Fitting a minibinder to kynureninase

A tryptophan stood out at this site on a gammaproteobacterial kynureninase, its broad aromatic ring sharing a mostly helical surface with leucines, histidines and several charged side chains.

The target: MEVGVELQASADMTKVRDKSRRLGELFIQLVETHCEGMGFALASPRDAERRGSQVSFTHEHAYPIMQALIARNIIGDFRAPDILRFGFAPLYVRHVDIWDTVQALADIMTTGEWDKPQYKQRSAVT

The starting binder, 86 residues long: MSKRIKRLVKIFILLIQELIADDDDDEDAFEFLMKFMAKFRKDAEIEMASSDEEDKRIIKKFLEKAENKIEVIVEIFEEDARRRKH

Predicted starting complex, target first:
């Protein structure tokens, strides 16, 4: 029983890592296709086996873009100076979340939403 | 066939592999596939409008194969849903 449980738990972690890699690959391919020409460049390793559970893209306007995503309840992470970072934990991330994120990115860029003043304000100290 | 269509074909293949390899959240992966296909159909129509006859034929043939695959998947998914409700 205990040995069988440990083997099953190890197999489950392998499945979790494999799914995380597949979700990341789908995300990369969707961004590069549906957001082509919009200024995103892959900052994470393209090889899925060398990539962790996170995918990062660079963008000149990464901060306001991330603020616009957050305003749409799409949660990612900004890393200065120009990185948008997205995590793919299979327990919390569904396939449709990837679709929605990429469509939101495309919409933010085509409408110019990222350029609104409220999304460009980082810190105001007088 | 354009680079954009080739990328869309790659995404379709990845999604099919996802549905086969993982029973977890099949409804979620299926919903993604249906949303992706709606946009893929539109992108394919746009591409064919500006393509020569050879490229149109290639795109049409792939789209037909993709639609047949989806039809089988939809029937499987609908059969499973009927079993759960009955």
């Amino acid at each position: 029983m205990e040995v069988g449980v440990e083997l099953q738990a190890s197999a489950d972690m392998t499945k979790v890592r494999d799914k995380s890699r597949r979700l990341g690959e789908l995300f990369i391919q969707l961004v590069e296709t549906h957001c082509e020409g919009m200024g995103f460049a892959l900052a994470s390793p393209r090889d899925a086996e060398r990539r962790g559970s996170q995918v990062s893209f660079t963008h000149e306007h990464a901060y306001p873009i991330m603020q616009a995503l957050i305003a749409r309840n799409i949660i990612g992470d900004f890393r200065a100076p120009d990185i948008l970072r997205f995590g793919f934990a299979p327990l919390y991330v569904r396939h449709v979340d990837i679709w929605d994120t990429v469509q939101a990115l495309a919409d933010i860029m085509t409408t110019g939403e990222w350029d609104k003043p409220q999304y460009k304000q980082r810190s105001a100290v007088t | 066939m354009s680079k954009r269509i080739k990328r869309l074909v790659k995404i379709f293949i990845l999604l099919i592999q996802e549905l086969i390899a993982d029973d977890d959240d099949d409804e979620d992966a299926f919903e993604f596939l249906m949303k992706f296909m709606a946009k893929f159909r539109k992108d394919a129509e746009i591409e064919m409008a500006s393509s020569d006859e050879e490229d149109k034929r290639i795109i049409k043939k792939f789209l037909e194969k993709a639609e047949n695959k989806i039809e089988v998947i939809v029937e499987i998914f609908e059969e499973d849903a009927r079993r759960r409700k009955h």

Every structure here was predicted, and every outcome came from comparing computed interfaces, with nothing measured.

The binder's first helix laid Ile11, Leu14 and Leu15 along the target between Glu25 and Thr33. An acidic loop then met the target's Lys19 and Arg22, and the second helix gathered Phe32, Lys35, Phe36 and Lys39 around that tryptophan, Trp99. Each mutant was built on the best design so far and compared with it; all replacements were in the binder.

Glu18→Gln + Ala29→Arg + Phe32→Met + Phe36→Lys scored below the starting design. Glu18 had formed a salt bridge with the target's Arg22, Ala29 had touched its His95, and both phenylalanines had rested on Trp99. The mutant could not be placed reliably, so its contacts were unknown. Losing both rings while adding positive charge may have hurt.

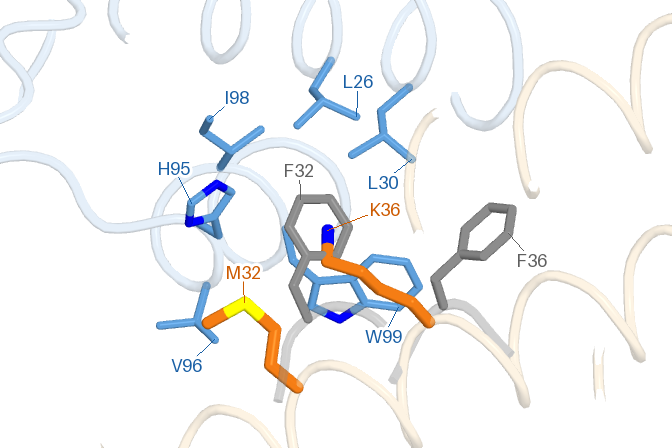
Phe32→Met + Phe36→Lys laid onto the earlier design's pose, with old side chains gray, new ones orange, and target residues including Leu30, His95 and Trp99 blue. Throughout, dashed lines are the polar contacts of just the one model drawn; the description keeps to bonds found in a majority of the models.

With Phe32→Leu alone, computed binding went up, and this became the best design so far. The phenylalanine had reached the target's Leu30, His95, Ile98 and Trp99, whereas leucine kept only His95 and Trp99. Lost contacts do not explain a gain, though a smaller hydrophobic side chain perhaps fitted more comfortably.

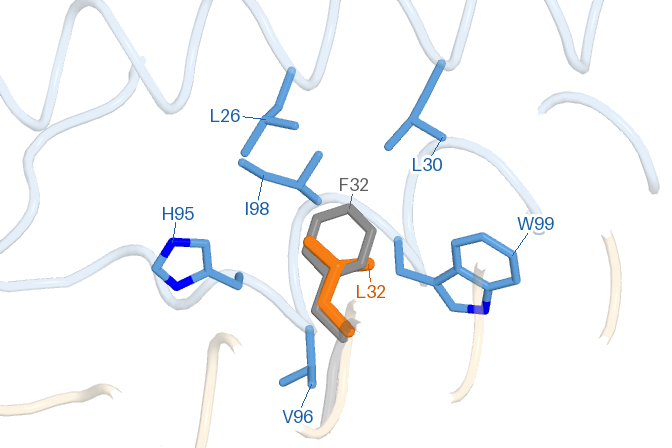
Phe32→Leu among the target's Leu30, His95, Ile98 and Trp99.

Glu18→Ser + Glu31→Tyr + Lys39→Arg + Asp43→Ala scored far below that design. Ser18, in the first helix, hydrogen-bonded to the target's Arg22 and His95 but gave up the salt bridge and a contact with Leu26. In the second helix, Tyr31 and Ala43 made no lasting contact, while Arg39 hydrogen-bonded to the target's His34 and Gln103. Thinner packing could have outweighed those bonds, but no single replacement could be blamed.

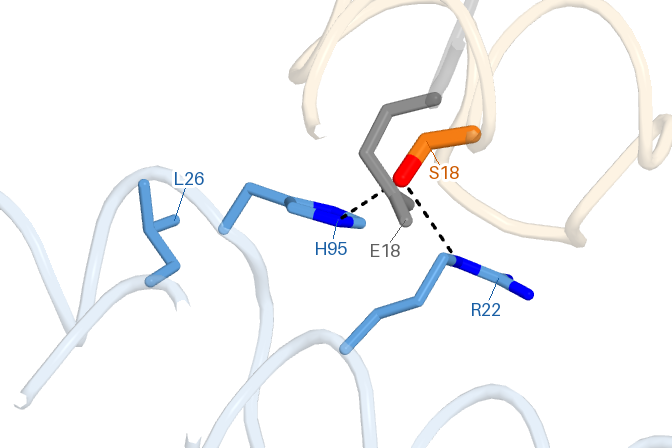
Glu18→Ser beside the target's Arg22, Leu26 and His95.

Arg7→Asp + Leu8→Met + Ile11→Gln + Leu14→Met, all in the first helix, sent computed binding down. Asp7 lost arginine's salt bridge to the target's Glu36. Met8 touched the target's His34 instead of Thr33, and Met14 kept leucine's partners. Gln11 added hydrogen bonds but set a polar side chain against the target's Leu30, possibly a poor trade.

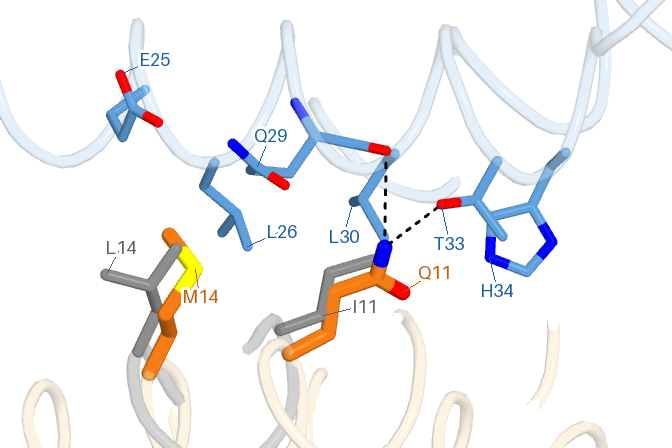
Ile11→Gln + Leu14→Met with the target's Leu26, Gln29, Leu30 and Thr33.

Glu31→Arg scored about level with the best design so far and was not kept. Glutamate had leaned on the target's Val96, while arginine found no regular partner, and the binder's Asp28 lost its hydrogen bonds to the target's His95. Tolerance of a charge reversal suggested that position 31 contributed little.

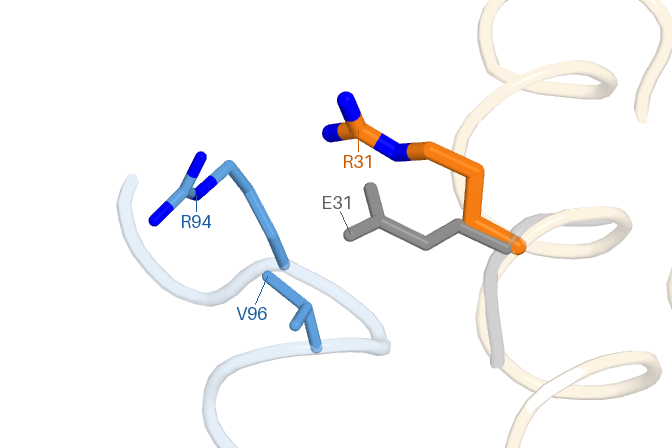
Glu31→Arg near the target's Arg94 and Val96.

After Lys39→Tyr, computed binding went down. Tyrosine lay against the target's His34 and Trp99 just as lysine had, but the binder's Leu14 came away from the target's Glu25 and Leu26. The rigid ring may have nudged the binder enough to loosen its other helix.

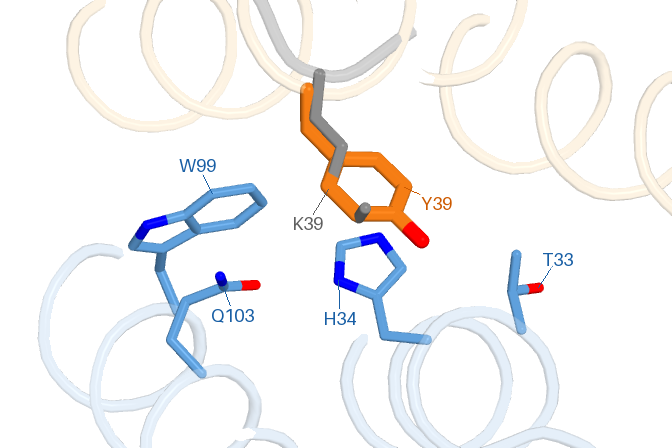
Lys39→Tyr with the target's His34, Trp99 and Gln103.

Arg7→Asn + Lys10→Gly left computed binding essentially unchanged, and the pair was set aside. Arg7 and Lys10 had formed salt bridges with the target's Glu36 and Glu25, respectively. Afterward, Asn7 merely touched the target's Thr33, and Gly10 had no stable contact. Water competes for exposed charges, which could be why these bridges seemed dispensable.

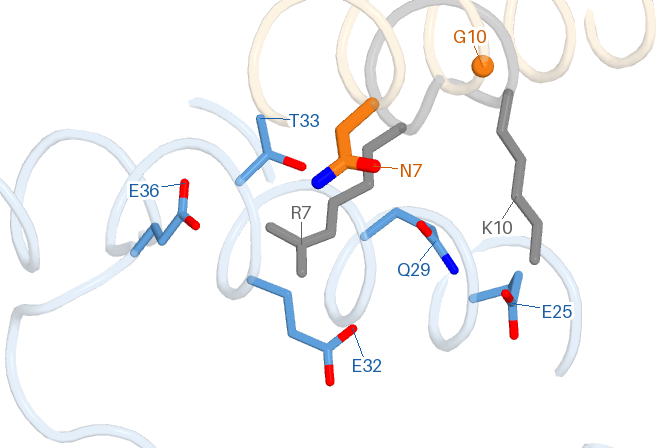
Arg7→Asn + Lys10→Gly opposite the target's Glu25, Gln29, Thr33 and Glu36.

Leu32→Ser scored far below the best design so far. Leucine had sat against the target's His95 and Trp99, and with serine no dependable binding arrangement emerged. A small polar side chain covers aromatic rings poorly, so this position appeared to need hydrophobic bulk.

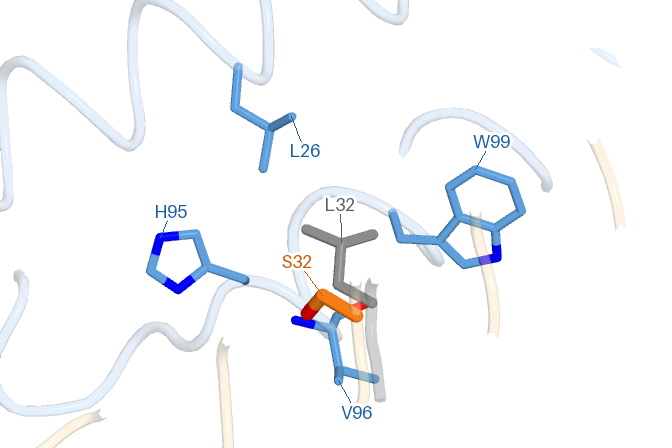
Leu32→Ser beside the target's His95, Val96 and Trp99.

Ile11→Phe drove computed binding sharply down. Isoleucine had nestled among the target's Gln29, Leu30 and Thr33, but the mutant's placement was too uncertain to show contacts. Since phenylalanine is also hydrophobic, size or shape was the likelier problem.

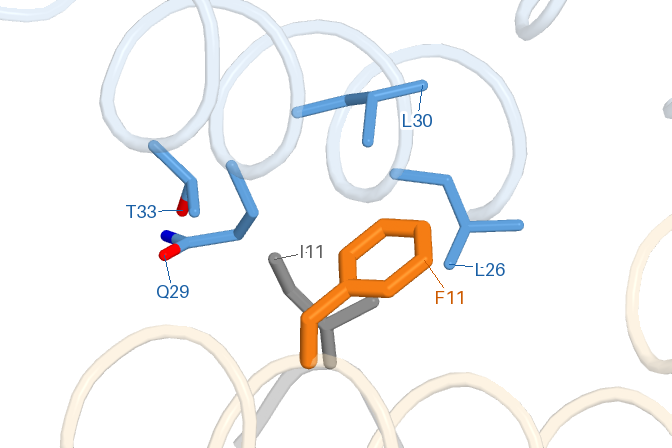
Ile11→Phe among the target's Leu26, Gln29, Leu30 and Thr33.

Leu15→Ile scored above the best design so far and was carried forward. Leucine had pressed against the target's Leu26, which isoleucine only grazed. The contacts did not account for the gain; moving the branch toward the backbone might have changed how the first helix settled.

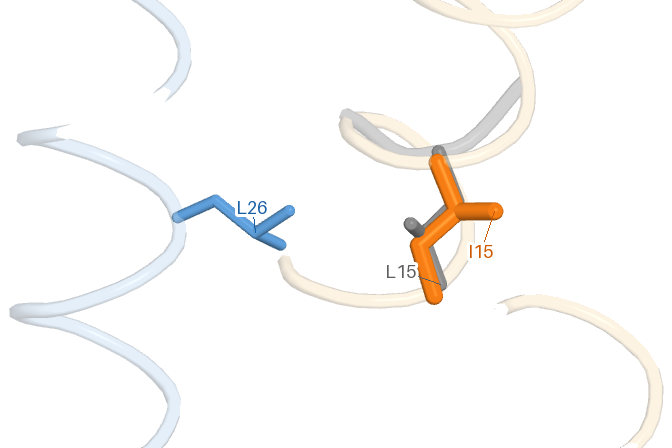
Leu15→Ile next to the target's Leu26.

With Ile11→Glu, computed binding went down steeply. Glutamate kept isoleucine's neighbors and added hydrogen bonds to the target's Thr33 and His34, while the binder's Asp28 lost its bonds to the target's His95. Stripping water from a charge beside the target's Leu30 probably cost more than the new bonds repaid.

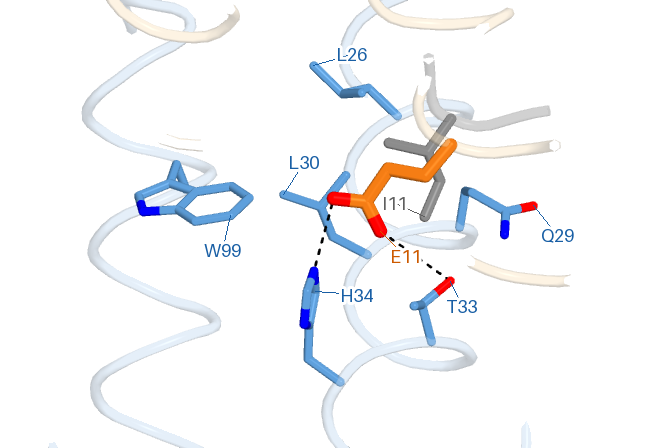
Ile11→Glu with the target's Gln29, Leu30, Thr33 and His34.

Leu8→Thr + Ala21→Gly + Asp23→Glu + Ala29→Ser scored far below the best design so far. In the loop, Glu23 lost aspartate's salt bridges to the target's Lys19 and Arg22 despite having the same charge. Thr8 only brushed the target's Thr33, and Gly21 and Ser29 fell out of contact. Those three residues also favor helices less than their predecessors, so several losses may have added up.

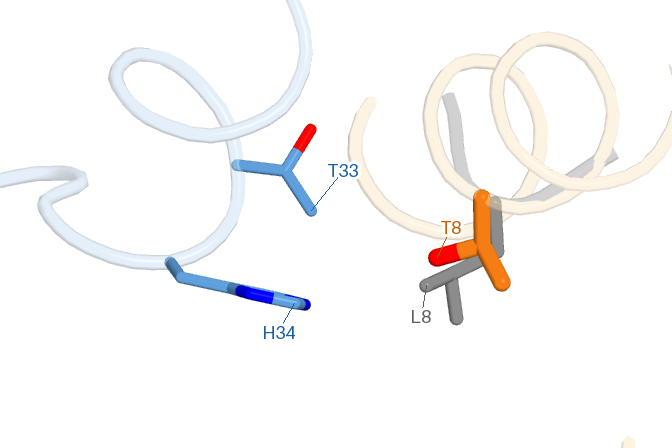
Leu8→Thr near the target's Thr33 and His34.

For Arg7→Lys + Asp23→Asn + Asp25→Glu + Leu32→Met, computed binding went down. Lys7 and Glu25 preserved their positions' salt bridges, and Met32 reached the target's Leu26 as well as His95 and Trp99. Neutral Asn23, however, let go of the target's Lys19 and Arg22. That again pointed to Asp23 as useful, although it was never replaced alone.

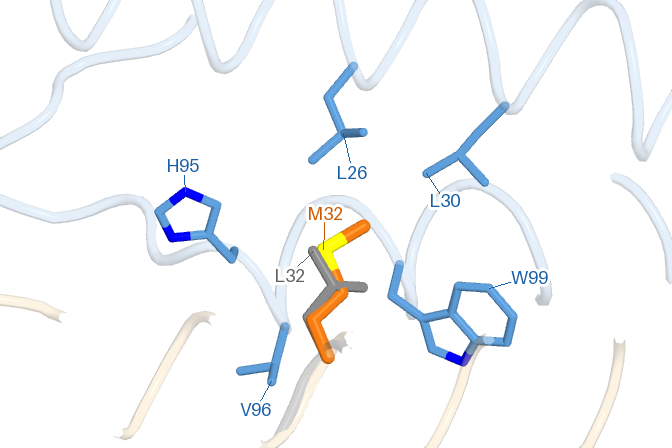
Leu32→Met among the target's Leu26, His95 and Trp99.

Glu18→Ile + Phe62→Ile scored above the best design so far and took its place. Ile18 stayed against the target's Arg22 and His95 without glutamate's salt bridge or hydrogen bond, and the binder's Lys35 gained a bridge to the target's Asp100. Nonpolar packing may have suited arginine's carbon chain and the histidine ring. Position 62, in the third helix, made no lasting target contact before or after, but could have helped through the fold.

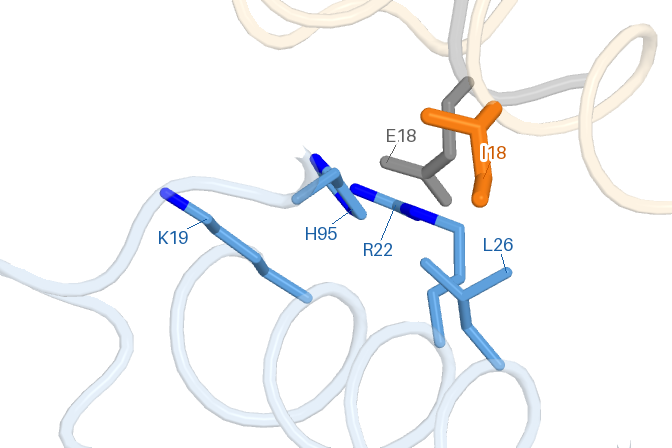
Glu18→Ile beside the target's Arg22, Leu26 and His95.

Phe36→Tyr + Lys39→Asn brought computed binding down. Both positions still touched the target's Trp99, and Asn39 hydrogen-bonded to its His34, while the binder's Leu32 shifted from the target's Leu26 to His95 and Val96. These contacts offered no clear cause, though an added hydroxyl or shorter reach beside the tryptophan may have mattered.

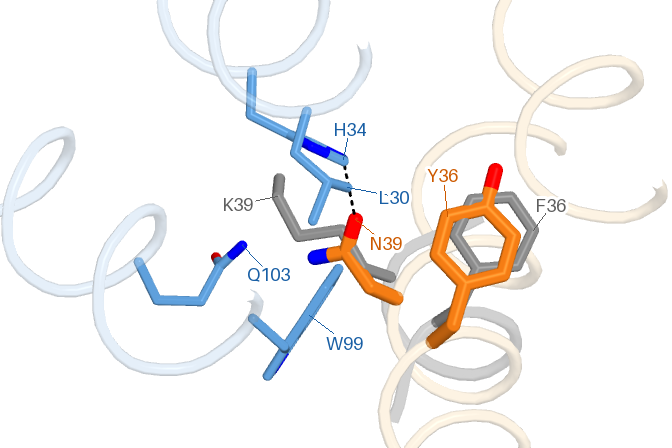
Phe36→Tyr + Lys39→Asn with the target's Leu30, His34 and Trp99.

With Ala21→Lys + Asp28→Pro + Lys39→Glu + Asn68→Lys, computed binding went up, and all four were kept. Pro28 retained the target's Arg94 as a neighbor but lost aspartate's hydrogen bonds to His95 and Val96; the binder's Asp23 now bonded to that histidine instead. Glu39 hydrogen-bonded to the target's His34 while staying on Trp99, Lys21 remained against the target's Arg22, and Lys68 lay off the interface. Proline may have steadied the start of the second helix, but its share could not be separated.

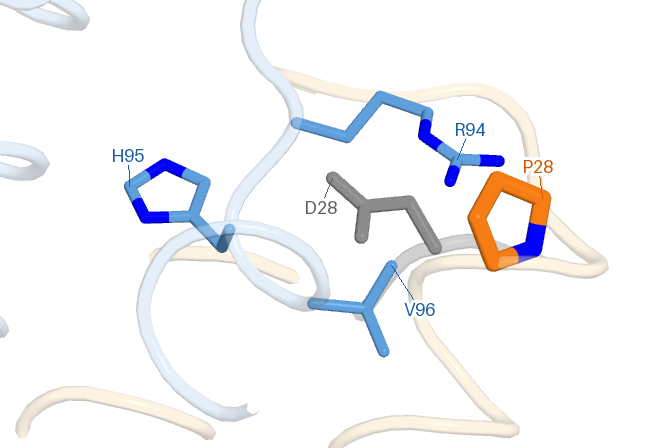
Asp28→Pro near the target's Arg94, His95 and Val96.

Lys10→Asp + Gln17→Asp + Asp24→Pro + Phe36→Thr scored far below that design, and no trustworthy complex was predicted. In the loop, Asp24 had paired with the target's Lys19, touched Arg94 and hydrogen-bonded to the backbone of His95. Phe36 had covered the target's Trp99 and Lys10 had met its Gln29, while Gln17 had no partner. Losing either the loop's acid or the aromatic ring was a plausible cause.

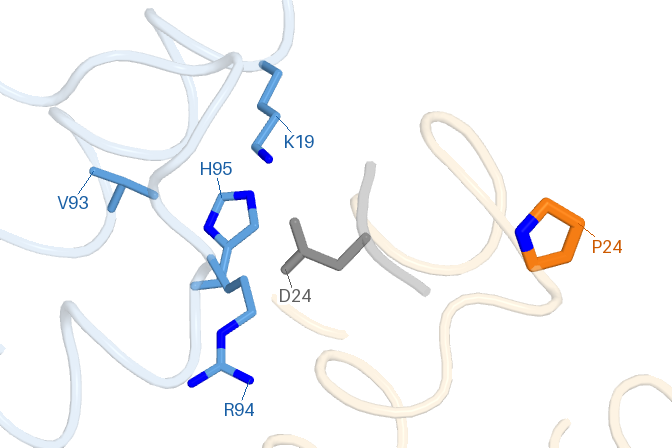
Asp24→Pro laid onto the earlier design's pose, with the target's Lys19, Val93, Arg94 and His95.

The best design overall carried Leu15→Ile + Glu18→Ile + Ala21→Lys + Asp28→Pro + Phe32→Leu + Lys39→Glu + Phe62→Ile + Asn68→Lys. It scored far above the start, with a confidently predicted interface.

Its sequence: MSKRIKRLVKIFILIIQILIKDDDDDEPAFELLMKFMAEFRKDAEIEMASSDEEDKRIIKKILEKAEKKIEVIVEIFEEDARRRKH

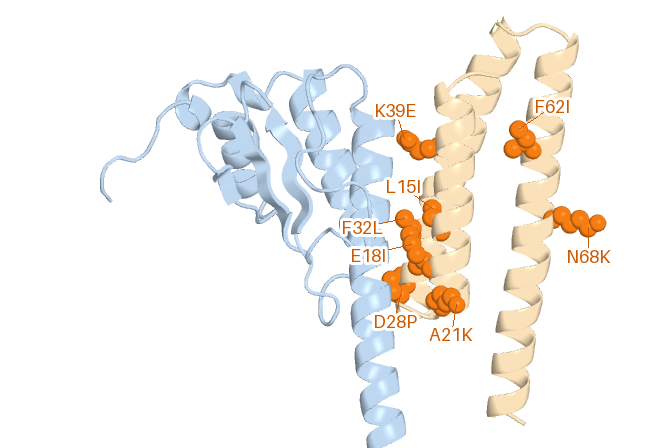
The whole final complex, with the target pale blue, the binder pale orange and side chains that differ from the start as orange spheres.

The predictions favored medium-sized hydrophobic anchors on both contacting helices: Ile11 against the target's Gln29, Leu30 and Thr33, and Leu32 against its His95 and Trp99. Single replacements argued against a ring or an acid at position 11 and against serine at 32, where leucine also beat phenylalanine. They supported isoleucine at 15 and discouraged tyrosine at 39.

Combined replacements gave softer guidance. There the predictions favored Ile18 against the target's Arg22 and His95, and Phe36 and Glu39 around its Trp99, with the glutamate also bonding to the target's His34. They favored keeping the loop's Asp23 and Asp24, whose short acidic side chains faced the target's Lys19, Arg22 and Arg94. The charges at binder positions 7, 10 and 31 appeared negotiable, whereas trading a well-fitted hydrophobic anchor for extra hydrogen bonds was a move to avoid.